# Mutating an antibody Fv against a Methylococcales anti-sigma factor antagonist

Target, the anti-sigma factor antagonist: MKIQIKTINGILFLVLEENRLDCRLAIDFKDKVSELVAEGSRLIILDLSAVDFIDSSGIGCLVTSLKLLGPQGRIVIWGLKAPVESMFKLTRMDRVFKLCSSEEQALQAVLN

Starting Fv, with heavy (HC) and light (LC) chains each numbered sequentially: VH: EVQLQESGTELVKPGASVKISCKASGYTSTKSVSHWVKQRPEQGLEWIGYIIDYSGGTKYNEKFKVKATLTADQSSSTAYMQLNSLTSEDSAVYFCKRLFPPLPGIQYWGQGTTLTVSS VL: DIELTQSPSSLSASLGGKVTITCKASQDIHNFVGWYQHKPGKGPRLLIHYAEILAPGIPSRFRGSGSGRDYSFSISNLEGGDIATYYCLQSFNNRTFGGGTKLEIK

Computed backbone of the complex, before any changes:
């Protein structure tokens, strides 16, 4: 799984450098989030700007990751391409996840 | 302020089992991650494993995968480590480290539990 | 598993001096490194996390740096209270402690 990871002031910046978030990657993604939670990370900014496609497995791993972070955890997503954004709206996951148009907006949202 | 209290000193016979506890007090959240660390007098620190207290998810250092079992009780804010089939190699000080939300730079350590395995 | 090679295993230094301890990882650990102080009879104390960030309440004479596989930790203006064993810990995948560095001050 191609992913860039950095931590700045307790905020975890994840850049998924894959063009699909599907069943192939969902397990790897969840396992990485589990390790980051075990380090104490709870605030995630997820950059999906490289992602062209997401399916039910990909959405499921995002939901599982949010649950693993616990009630004080946050995932803010930015950079959604139109097909992926449509999938979030169709599944009503735009009501579960905060969707932003830029990294700066995502940073403000995760800190709020 | 958060405080961690581990089990007191243990003296046990070879082949027995022991269950070490790590109780947290003085905080407002029950969501935590508990790590366990072994220290022998002439050796450094070894990581044993972690438990995500509220999900039950665990991960172990392969060296300790059979030796140790990690559990947690959210209602009492207590993490446990059971050590099985004790030998003299298990004589050590065992520390718990607990993380409470949301910043990784904030962590708390127990005082250590001294385990002595003697015939 | 990720190995950490910590150097040196022991140090002797003067009050007011400076010491440097290094850790080299067997692979890139993306700054997931902590530095710990351990004194007999007490639990370890986190000094530095994420390679370079001071833990709350830790004075700035403790410093961490590095990236990739190579990380450094220094203590400036050494005090008698700095007599301890120091460890690096990687937390990128599982957790691995370095071998430790015993610091004496003469």
């Amino acid at each position: 799984m191609k992913i860039q990871i950095k931590t700045i002031n307790g905020i975890l910046f994840l850049v998924l450098e894959e063009n699909r978030l599907d069943c192939r990657l969902a397990i790897d993604f969840k396992d990485k989030v589990s390790e980051l939670v075990a380090e104490g990370s709870r605030l995630i900014i997820l950059d999906l700007s490289a992602v062209d496609f997401i399916d039910s497995s990909g959405i499921g791993c995002l939901v599982t990751s949010l649950k693993l972070l616990g009630p004080q955890g946050r995932i803010v997503i930015w950079g959604l391409k139109a097909p992926v954004e449509s999938m979030f709206k169709l599944t009503r996951m735009d009501r579960v996840f905060k969707l932003c148009s830029s990294e700066e907006q995502a940073l403000q949202a995760v800190l709020n | 302020e958060v405080q961690l209290q581990e089990s007191g000193t243990e003296l046990v016979k070879p082949g027995a089992s022991v269950k070490i506890s790590c109780k947290a007090s003085g905080y407002t959240s029950t969501k935590s991650v508990s790590h366990w660390v072994k220290q022998r007098p002439e050796q450094g620190l070894e990581w044993i494993g972690y438990i995500i207290d509220y999900s039950g998810g665990t991960k172990y250092n392969e060296k300790f995968k059979v030796k140790a079992t990690l559990t947690a009780d959210q209602s009492s804010s207590t993490a446990y480590m059971q050590l099985n089939s004790l030998t003299s190699e298990d004589s050590a000080v065992y520390f718990c480290k607990r993380l409470f939300p949301p910043l990784p730079g904030i962590q708390y350590w127990g005082q250590g539990t001294t385990l002595t395995v003697s015939s | 598993d990720i190995e950490l090679t910590q150097s040196p295993s022991s140090l002797s230094a003067s009050l007011g001096g400076k010491v440097t301890i290094t850790c080299k990882a067997s692979q890139d650990i993306h700054n997931f490194v902590g530095w710990y102080q351990h004194k007999p009879g007490k639990g370890p104390r986190l000094l530095i996390h994420y390679a370079e960030i001071l833990a709350p309440g830790i004075p700035s004479r403790f410093r961490g740096s590095g990236s990739g596989r190579d990380y450094s930790f220094s203590i400036s203006n050494l005090e008698g209270g700095d007599i301890a064993t120091y460890y690096c810990l990687q937390s990128f995948n599982n957790r691995t402690f370095g071998g430790g560095t015993k610091l004496e001050i003469k």

All structures and binding effects here were computed, and none has been tested experimentally.

## HC Leu103→Glu / LC Asn93→Ser / LC Arg95→Lys

Predicted binding was reduced in this triple mutant, which could not be placed reliably on the target. HC Leu103 had made no lasting contact and LC Asn93 had only grazed the target's Glu35, but LC Arg95, in CDR-L3, had formed salt bridges with the target's Glu35 and Glu39. Lysine keeps the charge but may span two carboxylates less readily, although its effect was not isolated.

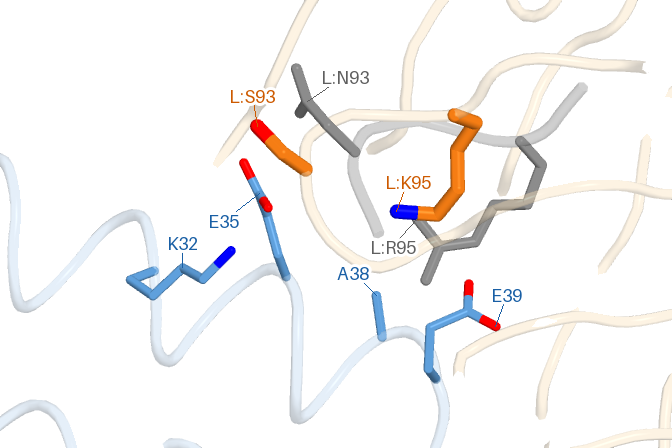
LC Arg95→Lys / LC Asn93→Ser near target Lys32, Glu35 and Glu39, with old side chains gray, new ones orange and target residues blue. In every panel, a dashed line is a polar contact in that particular model; the text follows the consensus of the predictions, so the two can differ.

## HC Pro104→Val

With this single CDR-H3 mutation, the modelled interface deteriorated. Proline had packed against the target's loop residues Gly10 and Gly40, whereas the valine mutant had no dependable pose. The rigid ring may have shaped the loop for a close approach to these glycines.

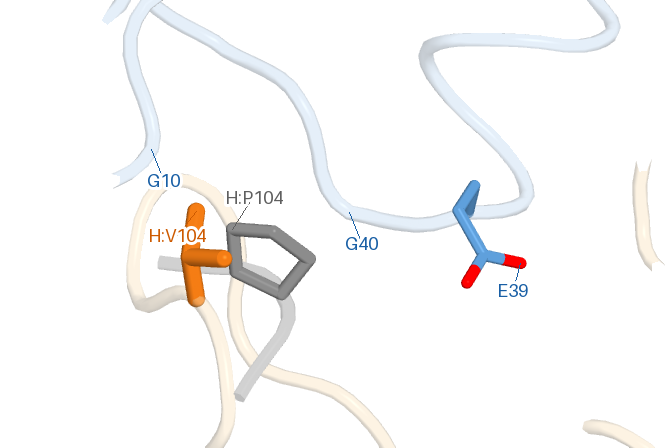
HC Pro104→Val, overlaid on the earlier pose, beside target Gly10 and Gly40.

## HC Tyr50→Phe / HC Ile52→Phe / LC Phe92→Gly

These mutations reduced predicted binding and left the binding mode uncertain. In CDR-H2, HC Tyr50 had rested on target Ala38 and HC Ile52 on target Leu68, while the LC Phe92 backbone had hydrogen-bonded to target Lys32. A lost hydroxyl, added bulk or a looser backbone could each have contributed.

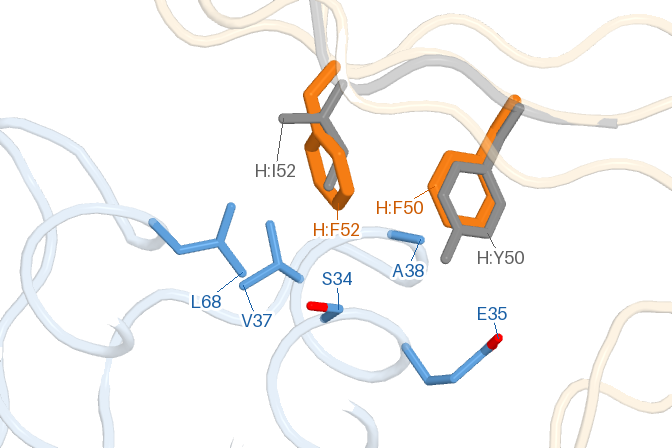
HC Tyr50→Phe / HC Ile52→Phe, overlaid on the earlier pose, near target Ser34, Ala38 and Leu68.

## HC Leu99→Phe / LC Phe92→Tyr

The modelled interface deteriorated, and no convincing complex emerged. HC Leu99, in CDR-H3, had packed against target Glu39, where a ring might fit poorly. Tyrosine could in principle have preserved the backbone bond from LC Phe92, so that contact offered no explanation.

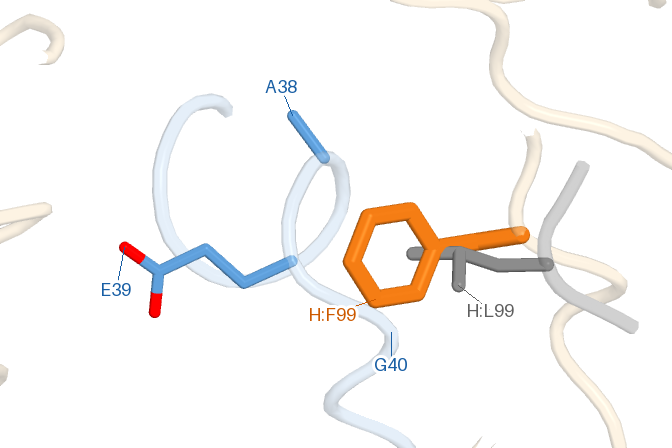
HC Leu99→Phe beside target Ala38, Glu39 and Gly40.

## HC Leu99→Lys / LC Tyr50→Val

Predicted binding was reduced, with no trustworthy pose. Lysine brought a positive charge to the position facing target Glu39, but opposite charges help only if the geometry suits. Meanwhile, valine removed the CDR-L2 ring that had lain along the target's strand at Lys6 and Thr7 and hydrogen-bonded to the Thr7 backbone. Either change might have been responsible.

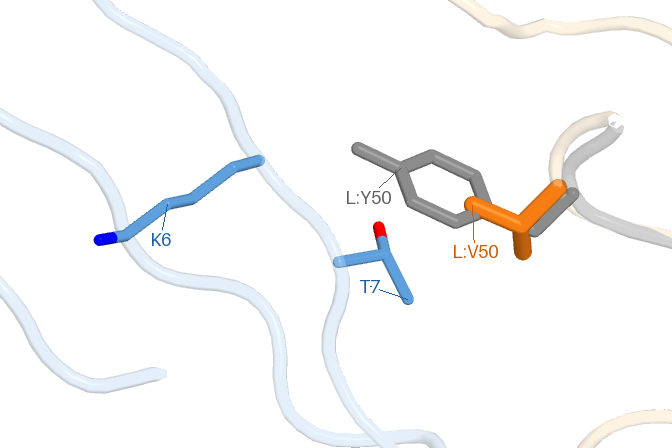
LC Tyr50→Val, overlaid on the earlier pose, beside target Lys6 and Thr7.

## HC Tyr54→Gly / HC Pro101→Ile / LC Phe32→Val

This mutant's modelled interface deteriorated, and its placement was unresolved. HC Tyr54 had packed on target Leu68 and hydrogen-bonded to its backbone, LC Phe32 had covered target Ile5 and Leu36, and HC Pro101 had just brushed target Gln72. Trimming both aromatic side chains plausibly cost packing at separate sites.

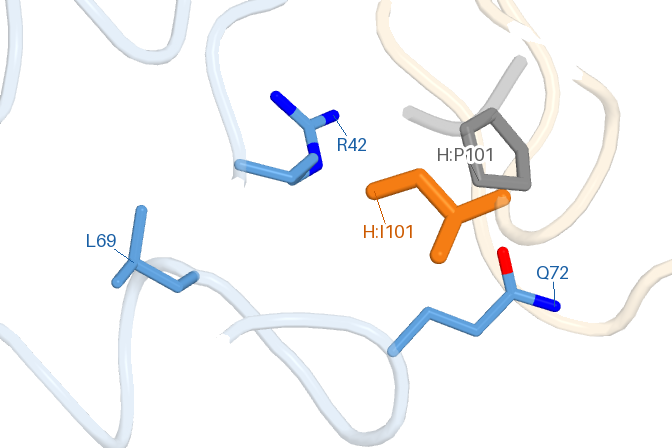
HC Pro101→Ile, overlaid on the earlier pose, near target Arg42, Leu69 and Gln72.

## LC Phe32→Trp / LC Asn94→Tyr

Enlarging these side chains reduced predicted binding and gave no reliable complex. Tryptophan in CDR-L1 may have been too bulky for the patch formed by target Ile5 and Leu36. Alternatively, tyrosine may have crowded target Glu35, which LC Asn94 had scarcely reached.

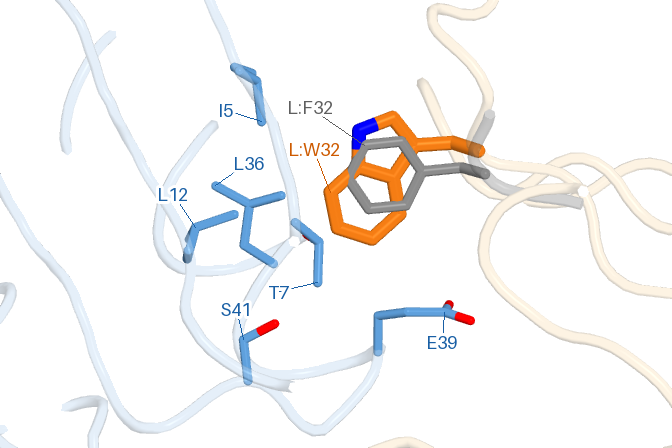
LC Phe32→Trp near target Ile5, Leu36 and Glu39.

## HC Leu99→Ile

Exchanging leucine for its isomer reduced predicted binding and left the pose in doubt. Isoleucine is similarly hydrophobic but branches nearer the backbone. Together with the phenylalanine and lysine mutants, this suggested that leucine's particular shape suited the space against target Glu39.

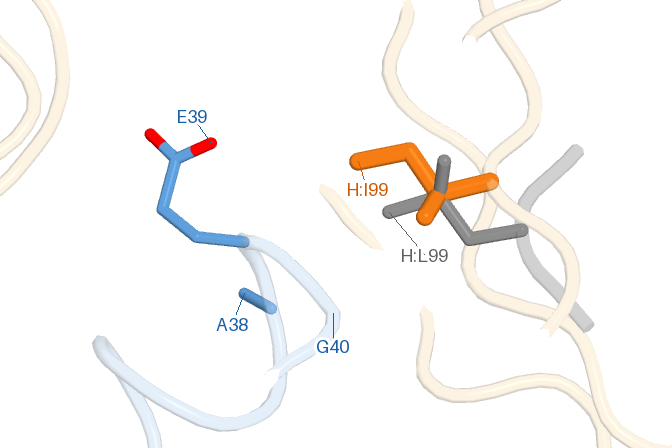
HC Leu99→Ile beside target Ala38, Glu39 and Gly40.

## HC Tyr50→Ala

The modelled interface deteriorated with this mutation alone, and the Fv found no well-defined position. A methyl group probably could not replace the tyrosine's packing on target Ala38, nor could it offer a hydroxyl to the surrounding helix.

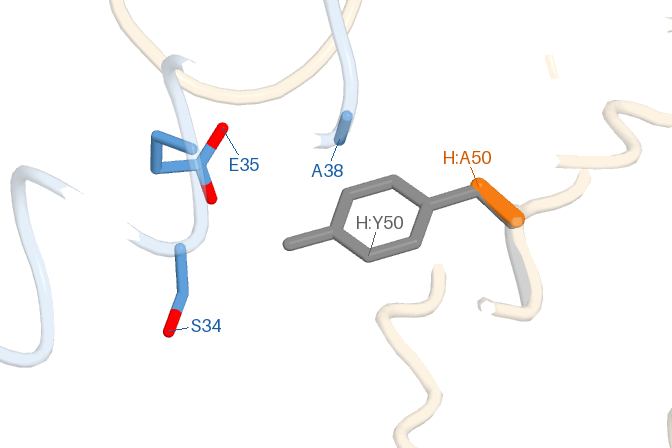
HC Tyr50→Ala, overlaid on the earlier pose, near target Ser34, Glu35 and Ala38.

## HC Pro101→Phe

Predicted binding was reduced, and the mutant lacked a credible pose. The proline's marginal contact with target Gln72 did not account for this. As with isoleucine earlier, a bulky hydrophobic group may have suited this CDR-H3 position poorly. The starting design remained the running best.

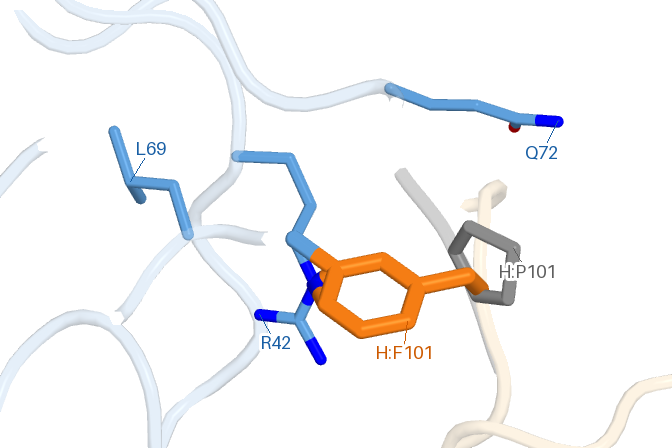
HC Pro101→Phe near target Arg42, Leu69 and Gln72.

## LC His30→Gln / LC Phe32→Leu

Predicted binding was greatly improved, and this CDR-L1 mutant became the running best. LC His30 had made no stable contact, whereas glutamine hydrogen-bonded to the target backbone at Ile3 and Ile5. Its amide can both donate and accept, which suits an exposed strand edge. Leucine kept the packing on target Ile5 and Leu36, perhaps fitting better than valine or tryptophan. Neither mutation was tested alone.

Elsewhere, HC Tyr50 gained a hydrogen bond to target Ser34, and LC Ser91 and LC Arg95 now packed on target Glu39. Hydrogen bonds from LC Ser91 to Glu39 and from LC Tyr50 to the target's Thr7 backbone were lost.

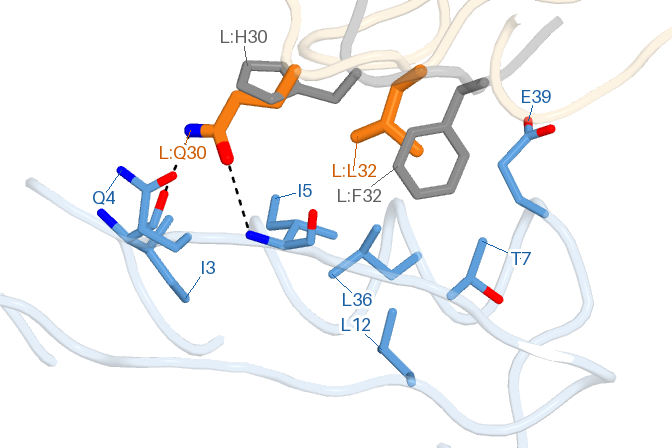
LC His30→Gln / LC Phe32→Leu near target Ile3, Ile5 and Leu36.

## HC Lys31→Leu / HC Tyr50→Leu

The modelled interface deteriorated sharply relative to the new running best, leaving no reliable pose. HC Lys31, in CDR-H1, had packed on target Pro71. HC Tyr50 had packed on target Ala38 and hydrogen-bonded to Ser34 and the Glu35 backbone. Like phenylalanine and alanine, leucine lacks the hydroxyl for those bonds, a plausible cause, though the CDR-H1 mutation may have contributed.

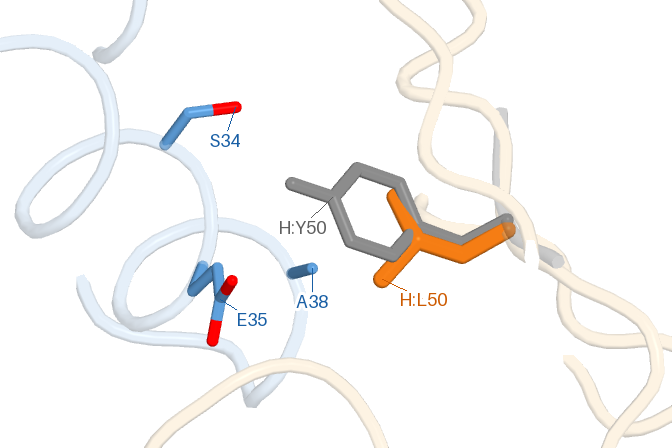
HC Tyr50→Leu, overlaid on the earlier pose, near target Ser34, Glu35 and Ala38.

## HC Ser55→Ala

This CDR-H2 mutation improved predicted binding and joined the running best. Serine had only skimmed target Leu68, but alanine packed against it. Removing a polar hydroxyl beside a hydrophobic side chain probably helped, even though neighboring HC Tyr54 lost its packing and hydrogen bond with target Arg42.

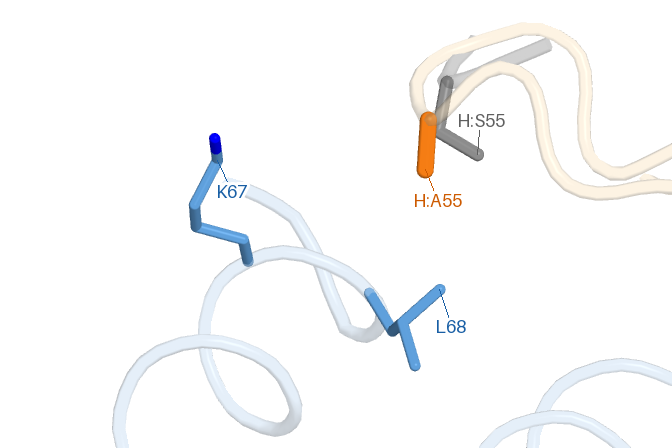
HC Ser55→Ala beside target Lys67 and Leu68.

## HC Gly57→Tyr / HC Pro101→Gln / HC Leu103→Glu

The modelled interface improved, and all three mutations entered the running best. None of the replaced residues had been making a steady contact. HC Tyr57, in CDR-H2, reached across two target helices, packing on Lys30, Ser34 and Leu68 and hydrogen-bonding to Asp31. HC Lys59 gained a salt bridge to that aspartate, and HC Tyr50 added packing on target Ser34.

In CDR-H3, HC Gln101 only grazed target Gln72, while HC Glu103 formed a backbone-to-backbone hydrogen bond with target Gly40. The tyrosine offered the clearest explanation, but was not isolated. HC Leu103→Glu had also appeared in the first mutant, showing that a mutation cannot be judged from one combination.

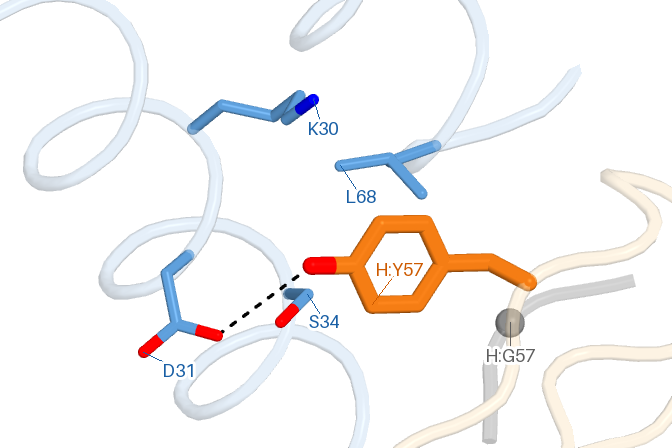
HC Gly57→Tyr among target Lys30, Asp31, Ser34 and Leu68.

## HC Ile52→Val / HC Tyr57→Met / HC Glu103→Phe

Predicted binding was reduced, and the running best stood. HC Ile52 had packed on target Ser34 and Val37, but the shorter valine made only glancing contact with Ser34 and Leu68. Methionine kept the tyrosine's packing partners but lost its hydrogen bond to target Asp31. Phenylalanine exchanged the backbone bond with target Gly40 for packing on Val37 and Gly40.

HC Gln101 gained a hydrogen bond to the target's Leu69 backbone, while HC Tyr50 and HC Tyr54 lost some packing. The gains apparently did not offset the looser CDR-H2 fit.

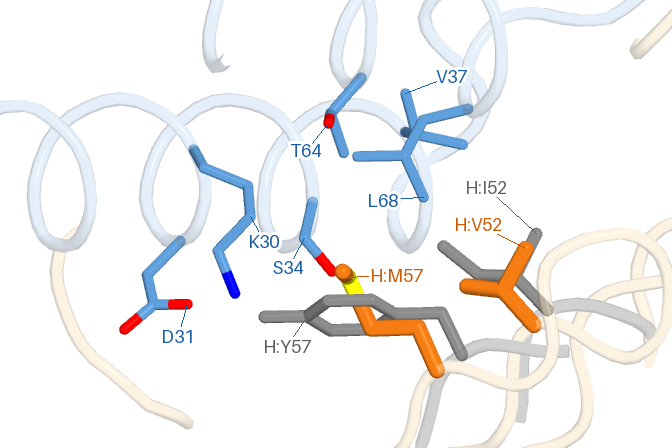
HC Ile52→Val / HC Tyr57→Met near target Asp31, Ser34, Val37 and Leu68.

## The final design

The best design carried HC Ser55→Ala / HC Gly57→Tyr / HC Pro101→Gln / HC Leu103→Glu / LC His30→Gln / LC Phe32→Leu. Its interface was modelled with confidence, and predicted binding was greatly improved over the start.

Final sequence: VH: EVQLQESGTELVKPGASVKISCKASGYTSTKSVSHWVKQRPEQGLEWIGYIIDYAGYTKYNEKFKVKATLTADQSSSTAYMQLNSLTSEDSAVYFCKRLFQPEPGIQYWGQGTTLTVSS VL: DIELTQSPSSLSASLGGKVTITCKASQDIQNLVGWYQHKPGKGPRLLIHYAEILAPGIPSRFRGSGSGRDYSFSISNLEGGDIATYYCLQSFNNRTFGGGTKLEIK

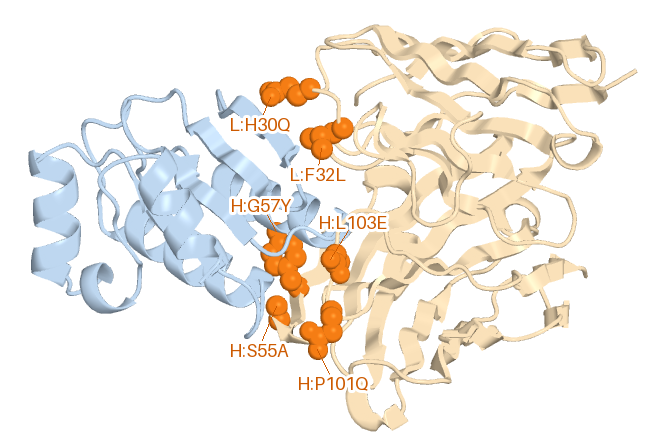
The final complex, with the target pale blue, the binder pale orange and side chains that differ from the start as orange spheres.

## What the predictions favored

The target helix spanning Lys30 to Glu39 carried much of the interface. The best design met its acidic Asp31, Glu35 and Glu39 with HC Lys59 and LC Arg95. HC Tyr50 and HC Tyr57 combined packing with hydrogen bonds, HC Ile52 filled the space by Ser34 and Val37, and HC Val33 and HC His35 covered Ala38.

Along the target's strand, the predictions favored an amide at LC 30 for backbone bonding, paired with leucine at LC 32 against Ile5 and Leu36; LC Tyr50 lay over Lys6 and Thr7. Target Leu68 suited a small nonpolar residue at HC 55, alongside HC Tyr54.

Single mutants argued against shrinking HC Tyr50, replacing HC Pro104 with valine, changing HC Leu99 to isoleucine or placing phenylalanine at HC 101. Combined mutants suggested, less firmly, avoiding very small or very large residues at LC 32 and the loss of the hydroxyls at HC 50 and HC 57.